User: The target is the flagellar secretion chaperone FliS from Clostridia: MEAVNKYLEMAVNTAPPERLLLMLYDGAINFLSRAIGAIEARDFAEANRLIIRVEEIVTELKNSLNHQYEISQHLERVYDFFLSRLFAANVAKDTEVLREVQQHLRELREAWAGIVSQRAGVSFPPSFKGPEV
The starting nanobody, numbered sequentially like the target, is: QVQLQESGGGLVQAGGSLRLSCAASGTISSYLAAGWYRQAPGKEREFVATINVFDLTDYADSVKGRFTISRDNAKNTVYLQMNSLKPEDTAVYYCAVFGRRGSGDTYWGQGTQVTVSS

Structure prediction before any mutation:
């Protein structure tokens, strides 16, 4: 995931506010925990709904990529990998594959949060704009 | 380009409740998120609550448990239910919508005054 860290450093100035981005990761991680629990309880309809929700979030992350940066192609491949694994896991109700994707999402979230924290200490432009437009 | 109109502000006694509405001229679900911000006299605008297209929510610590954000996509409206109001909640409340990353646009309403008397 070293290329992912480089991308996140480059993207921090063009991303939506960090709060909104981290909410997407946290939501996907939470929905995966609930989907795993649903599979373990044999509630496969609920698991399906939750996994589809995760796929929608990962799709939003992919569609938000700024392709002006060279490494965005790398992160796009990472998101496509997640989508493929999520689909396969949903078909097979495979909780181990869901846990694998969830761990990768946690790693991305931590990398993003770490970059934001480091930049805030140096001088970080605000992501929000007031009603001055 | 979306236009936002807040309503529901006013004067209320401490402990009371208000419900703010933010009506949008366009499709709110086409945006990544909507939120509420507030600005008291002499202070910086601060975050209150946000809800995204996946109905995930987040709140400022100062309002957790008292305020609830919600969305009605059929009415293109975002709501803020404010319970157990305190004098320190007195502010102009602004609605905002945040574009998906590729668009980058943020749109703000004109604001509605909330005044909480002790």
């Amino acid at each position: 995931m070293e290329a992912v860290n480089k991308y996140l450093e480059m993207a921090v100035n063009t991303a939506p506010p960090e709060r909104l981005l981290l909410m997407l990761y946290d939501g996907a991680i939470n929905f995966l925990s609930r989907a795993i629990g649903a599979i373990e309880a044999r509630d496969f309809a609920e698991a399906n709904r939750l996994i589809i929700r995760v796929e929608e979030i990962v799709t939003e992350l992919k569609n938000s990529l700024n392709h002006q940066y060279e490494i965005s192609q790398h992160l796009e491949r990472v998101y496509d990998f997640f989508l493929s694994r999520l689909f396969a896991a949903n078909v097979a109700k495979d909780t181990e594959v869901l846990r694998e994707v969830q761990q990768h999402l946690r790693e991305l979230r931590e990398a993003w949060a770490g970059i934001v924290s480091q930049r805030a200490g140096v001088s970080f432009p605000p992501s929000f704009k007031g009603p001055e437009v | 380009q979306v236009q936002l109109q807040e309503s529901g502000g006013g004067l209320v006694q401490a402990g009371g409740s208000l419900r703010l509405s933010c009506a949008a001229s366009g499709t709110i679900s086409s945006y990544l998120a909507a939120g509420w911000y507030r600005q008291a006299p002499g202070k910086e605008r601060e975050f209150v609550a946000t809800i995204n297209v996946f109905d995930l929510t987040d709140y400022a610590d100062s309002v957790k448990g008292r305020f609830t954000i919600s969305r009605d996509n059929a009415k293109n409206t975002v709501y803020l239910q404010m319970n157990s109001l305190k004098p320190e909640d007195t502010a102009v409340y602004y609605c905002a919508v945040f574009g998906r990353r590729g668009s980058g646009d943020t749109y703000w309403g004109q604001g509605t005054q909330v005044t909480v008397s002790s």

Reply: Every structure and binding outcome here comes from prediction, not measurement.

User: What do A34P and R100W do together? The binder's Ala34 has no steady target contact, while Arg100 forms a salt bridge with target Glu60.

Reply: This mutant is far inferior by the score, so the starting design remains the parent. It cannot be confidently placed on FliS. Tryptophan cannot replace the charge pairing, and proline may distort the backbone, but their effects are not separated.

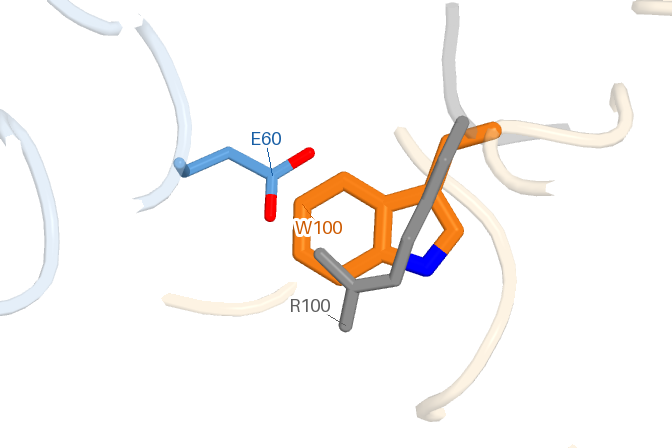
R100W is laid onto the parent's pose near target Glu60, with the old side chain gray, the new one orange and target residues blue. Each close-up shows one of several predicted models, with close polar atoms joined by dashes; some don't hold up in repeat predictions, and the text doesn't count them.

User: And R101G? Arg101, in CDR3, only grazes target Ser64.

Reply: It is superior by the score and becomes the parent. The pose shifts, and Gly101 lightly touches target Glu60, Asn63 and Ser64. These faint contacts explain little, though shedding a long side chain may let the loop settle more comfortably.

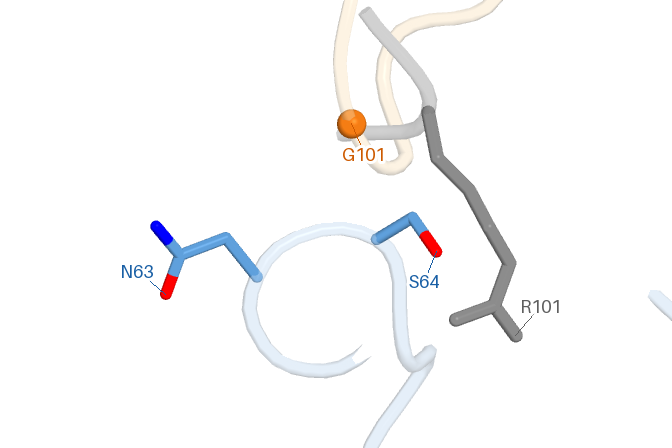
R101G is shown near target Asn63 and Ser64, with the old binder laid onto the new pose.

User: What about L32M, N52G, F54Y and L56M? Binder Leu32 rests against target Leu20, Leu24 and Glu60, and Asn52 brushes target Met23 and Leu24. Phe54 sits among target Leu24, Arg53, Glu56, Ile57 and Glu60, its backbone hydrogen-bonding to Arg53. Leu56 lies against target Met23 and Gly27.

Reply: By the score, the combination is far inferior, and no reliable pose emerges. Reshaping so much of a largely nonpolar contact surface may spoil the fit, but no single substitution can be blamed.

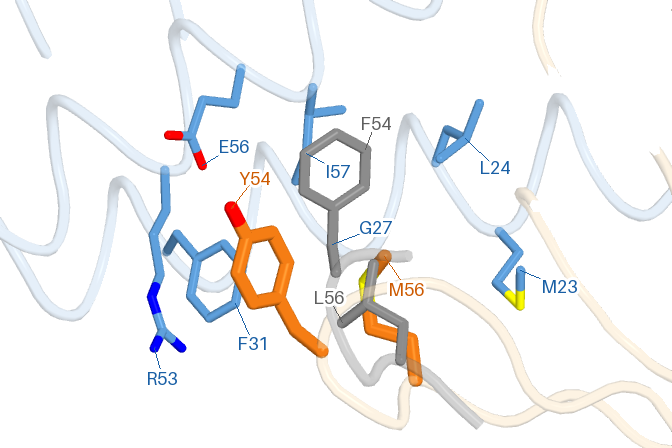
F54Y and L56M are shown with target residues including Met23, Leu24, Gly27 and Arg53.

User: Suppose L56M is paired with D58L. Binder Leu56 touches target Met23 and Gly27, while Asp58 lies against target Arg19 and Met23 and forms a salt bridge with that arginine.

Reply: The pair is inferior by the score. Met56 adds target Leu24 to its contacts, and binder Arg100 gains packing against target Glu60. Leu58 keeps both neighbours but loses the salt bridge, which may cost more than the added packing returns.

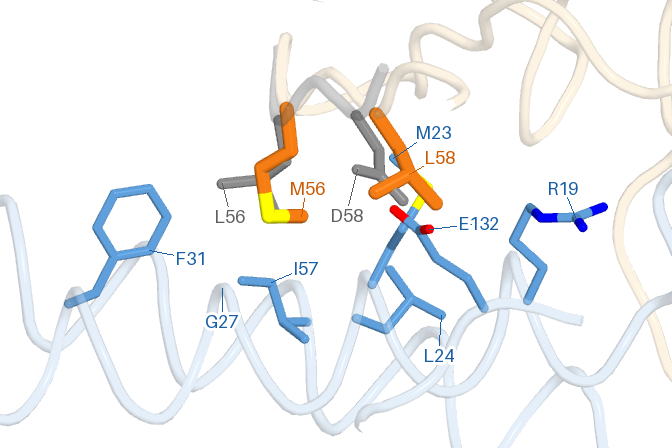
L56M and D58L appear with target residues including Arg19, Met23, Leu24 and Gly27.

User: How does F98L fare? Phe98, in CDR3, presses against target Leu20.

Reply: This lone substitution is far inferior by the score and leaves the binder's placement uncertain. Leucine is also hydrophobic, so the ring's size or flat shape probably matters for covering this nonpolar patch.

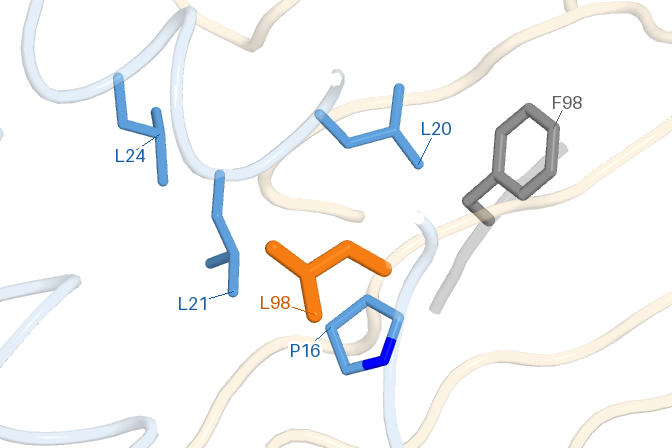
F98L is shown beside target Pro16, Leu20, Leu21 and Leu24.

User: What happens with L32V, D55Y, T57V and G101Q? Binder Leu32 contacts target Leu20, Leu24 and Glu60, and Asp55 has no steady partner. Thr57 grazes target Met23, as Gly101 does target Glu60, Asn63 and Ser64.

Reply: The parent stays, as this mutant is far inferior by the score. There is no dependable pose to inspect. Valine may fall short of the target leucines, or glutamine may restore unwelcome bulk at 101, but neither is tested alone.

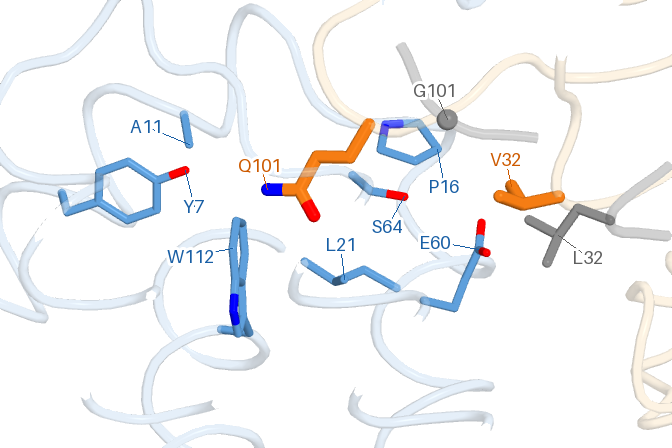
L32V and G101Q are drawn with target residues including Pro16, Leu21, Glu60 and Ser64.

User: And L32F alone, replacing the binder leucine that meets target Leu20, Leu24 and Glu60?

Reply: That is inferior by the score. Phe32 touches the same residues, but the pose shifts. The larger, stiffer ring may displace the binder without finding any new partner.

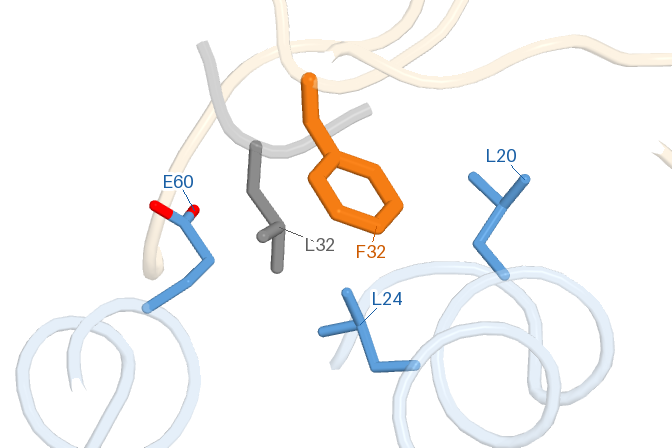
L32F is shown against target Leu20, Leu24 and Glu60.

User: What do L56Q and G102S give? Binder Leu56 rests on target Met23 and Gly27, and Gly102 just reaches target Ser64.

Reply: They give a mutant superior by the score, and both carry forward. Gln56 lies against target Met23 and hydrogen-bonds to its backbone. Ser102 meets target Ser64, Leu65 and Asn66, hydrogen-bonding to the Leu65 backbone. Binder Arg100 gains packing against target Glu60, while Phe54 loses it. The polar side chains probably help by pairing with accessible backbone groups, though their separate shares are unknown.

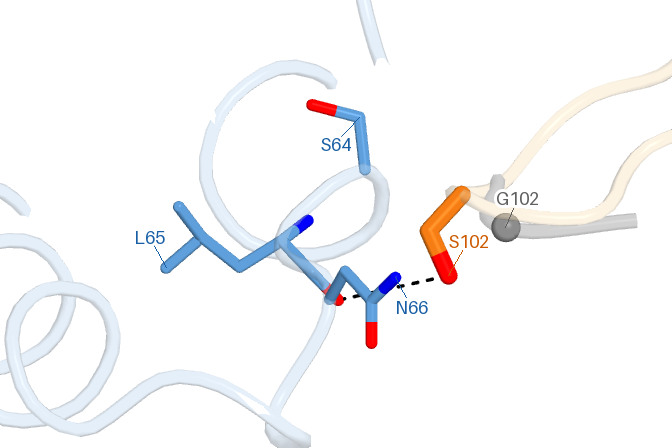
G102S is shown beside target Ser64, Leu65 and Asn66.

User: Consider F54Y, Q56F, F98Y and S102G. Binder Phe54 now contacts target Leu24, Arg53, Glu56 and Ile57, and Phe98 covers target Leu20. Gln56 and Ser102 make the hydrogen bonds just described.

Reply: The result is far inferior by the score, with no trustworthy arrangement of the complex. Both hydrogen-bonding side chains are gone, and Tyr98 could bring a hydroxyl into nonpolar surroundings. Any of these might contribute.

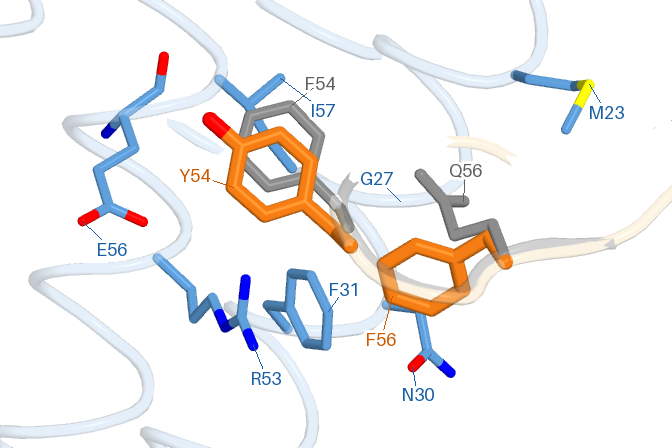
F54Y and Q56F are laid onto the parent's pose near target residues including Met23, Gly27, Phe31 and Arg53.

User: What about V53T with F54I? Binder Val53 has no consistent contact, while Phe54 nestles against target Leu24, Arg53, Glu56 and Ile57.

Reply: By the score this pair is far inferior, and the prediction settles on no clear pose. Branched isoleucine may fail to fill the ring's space, although Thr53 could also disturb CDR2.

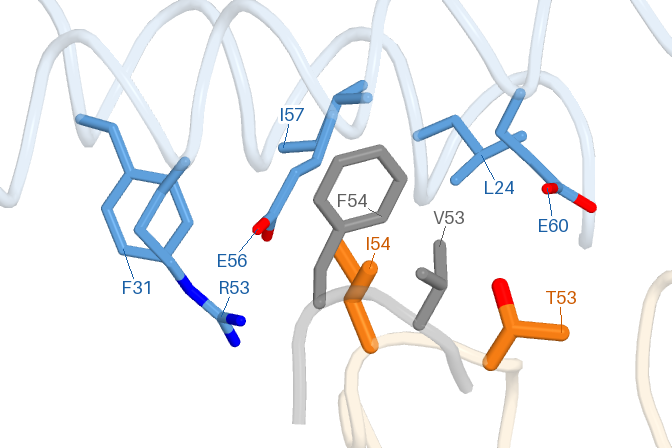
F54I and V53T appear with target residues including Leu24, Arg53, Glu56 and Ile57.

User: How do F54Y, T57Y, G99S and T106S do? Binder Phe54 has those same neighbours, Thr57 skims target Met23, and neither Gly99 nor Thr106 steadily touches FliS.

Reply: Superior by the score, this mutant becomes the parent. The pose shifts, and Tyr54 keeps the ring's contacts, adds target Glu60, and hydrogen-bonds to both Glu60 and the backbone of target Glu56. Tyr57 still only skims Met23, Ser99 and Ser106 make no steady contact, and binder Arg100 loses packing against Glu60 while keeping the salt bridge. The hydroxyl of Tyr54 is a plausible explanation, but F54Y is never isolated and also occurs in two far inferior mutants, so the accompanying substitutions matter.

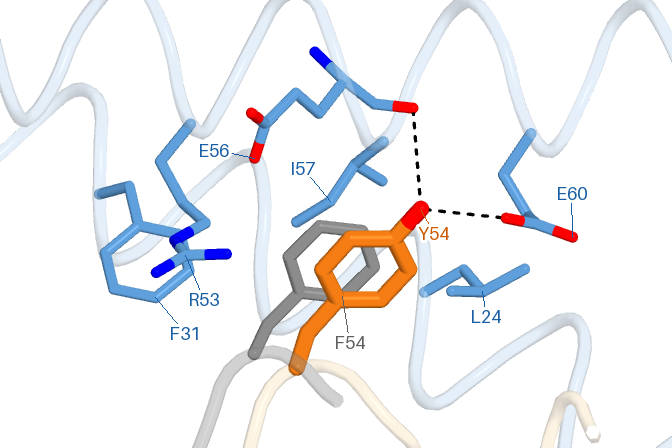
F54Y is shown among target Leu24, Phe31, Arg53, Glu56, Ile57 and Glu60.

User: And A34V, where the binder's alanine has no steady target contact?

Reply: It is about level by the score, so the parent keeps alanine. The pose shifts, but Val34 finds no lasting partner either, which suggests that a little extra bulk is tolerated here.

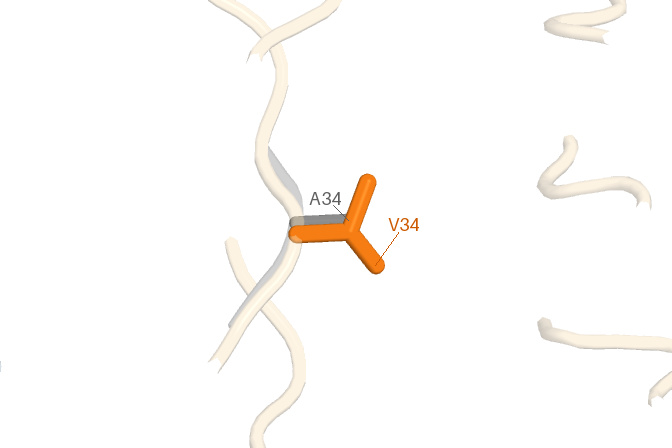
A34V is shown with no target residue close enough to draw.

User: What follows from Y54P and Y57D? Binder Tyr54 has its ring contacts and hydrogen bonds to target Glu56 and Glu60, while Tyr57 brushes target Met23.

Reply: The mutant proves far inferior by the score and has no confidently predicted position. Proline removes both ring and hydroxyl and constrains the backbone, which is the likelier cause, though the new charge at 57 may contribute.

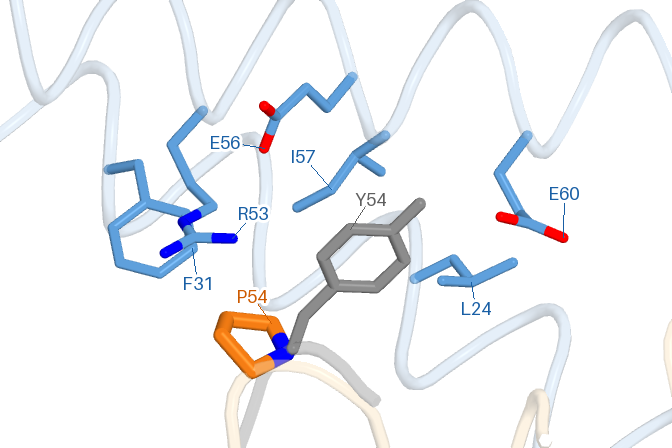
Y54P is laid onto the parent's pose near target residues including Leu24, Glu56 and Glu60.

User: What of Y54A, Y57F, D58E and G101A? Binder Tyr54 and Tyr57 sit as before, and Asp58 pairs with target Arg19 and touches Met23. Gly101 grazes target Glu60, Asn63 and Ser64.

Reply: This set is far inferior by the score. The binder takes a different pose, with Ala54 against target Asn30 and Phe31. Phe57 still brushes target Met23, and Ala101 has no steady contact. Glu58 retains the salt bridge and the Met23 contact but approaches the like-charged target Asp26. Losing the ring may free the binder to move, and repulsion may add to the cost.

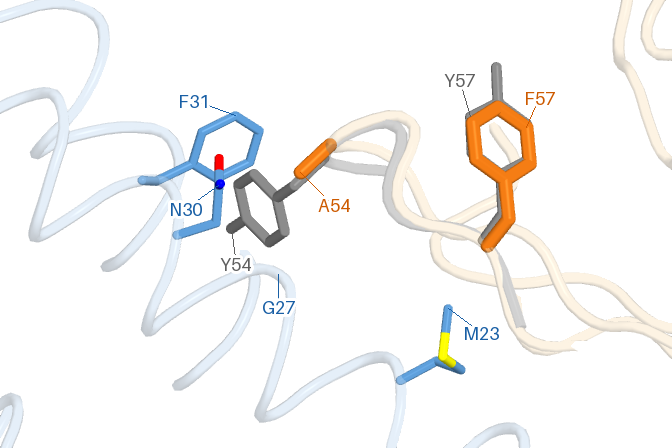
Y54A and Y57F are shown near target Met23, Gly27, Asn30 and Phe31, with the old binder laid onto the new pose.

User: How about L32R, D58V, R100D and S102G? Binder Leu32 contacts target Leu20, Leu24 and Glu60. Asp58 and Arg100 form salt bridges with target Arg19 and Glu60 respectively, and Ser102 now only skims target Asn63 through Asn66.

Reply: Against the parent, it is far inferior by the score. In a shifted pose, Arg32 forms a salt bridge with target Glu60 but leaves the leucines, and the binder's Gly101 backbone also hydrogen-bonds to Glu60. Val58 retains only target Met23, while Asp100 and Gly102 make glancing contacts. The new bonds apparently cannot repay the lost hydrophobic packing and both original salt bridges.

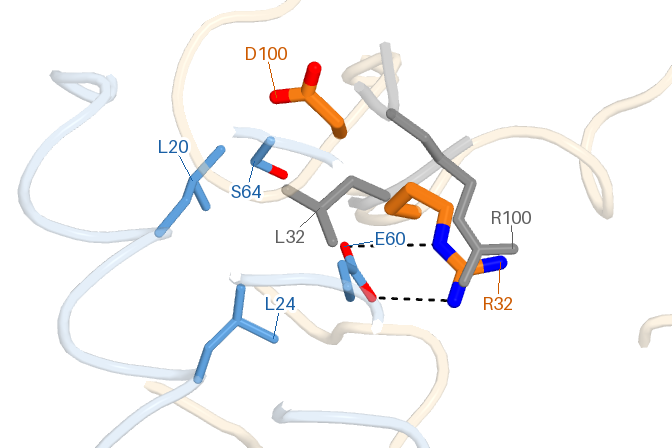
L32R and R100D are shown with target Leu20, Leu24, Glu60 and Ser64.

User: Which design is best overall?

Reply: The one carrying F54Y, L56Q, T57Y, G99S, R101G, G102S and T106S. It is far superior to the start by the score, and its predicted interface is confident.

Its sequence is: QVQLQESGGGLVQAGGSLRLSCAASGTISSYLAAGWYRQAPGKEREFVATINVYDQYDYADSVKGRFTISRDNAKNTVYLQMNSLKPEDTAVYYCAVFSRGSSGDSYWGQGTQVTVSS

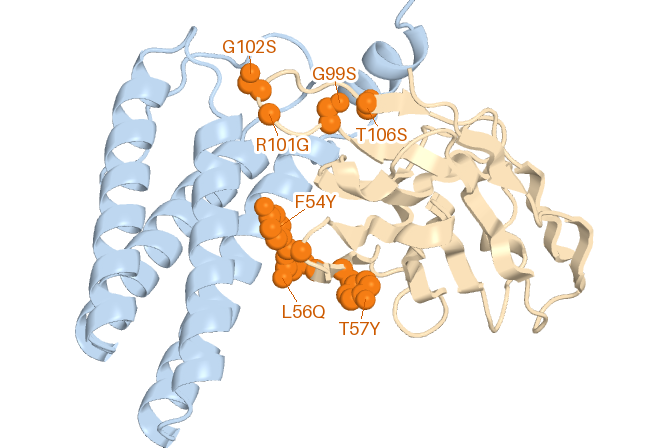
The whole final complex shows the target in pale blue and the binder in pale orange, with side chains that differ from the start as orange spheres.

User: What does this target want from a binder?

Reply: The predictions favor well-fitted hydrophobic cover for the target's helical Leu20, Met23 and Leu24, with polar partners around it. On the binder, that means leucine rather than phenylalanine at 32 and phenylalanine rather than leucine at 98. Position 54 appears to want an aromatic ring, with tyrosine also offering hydrogen bonds to target Glu56 and Glu60. Binder Ala33, Tyr37, Phe47, Thr50 and Asn52 complete the packing.

They also favor an acidic Asp58 opposite target Arg19, a basic Arg100 opposite target Glu60, and glycine over arginine at 101. Polar Gln56 and Ser102 help as a pair, though their hydrogen bonds do not persist in the final model, where Gln56 rests against target Gly27.

The predictions argue against shrinking the rings at 54 and 98, removing the salt bridges, or putting proline at 34 or 54. Of these preferences, only those at 32, 98 and 101 rest on single substitutions; the rest are inferred from combinations.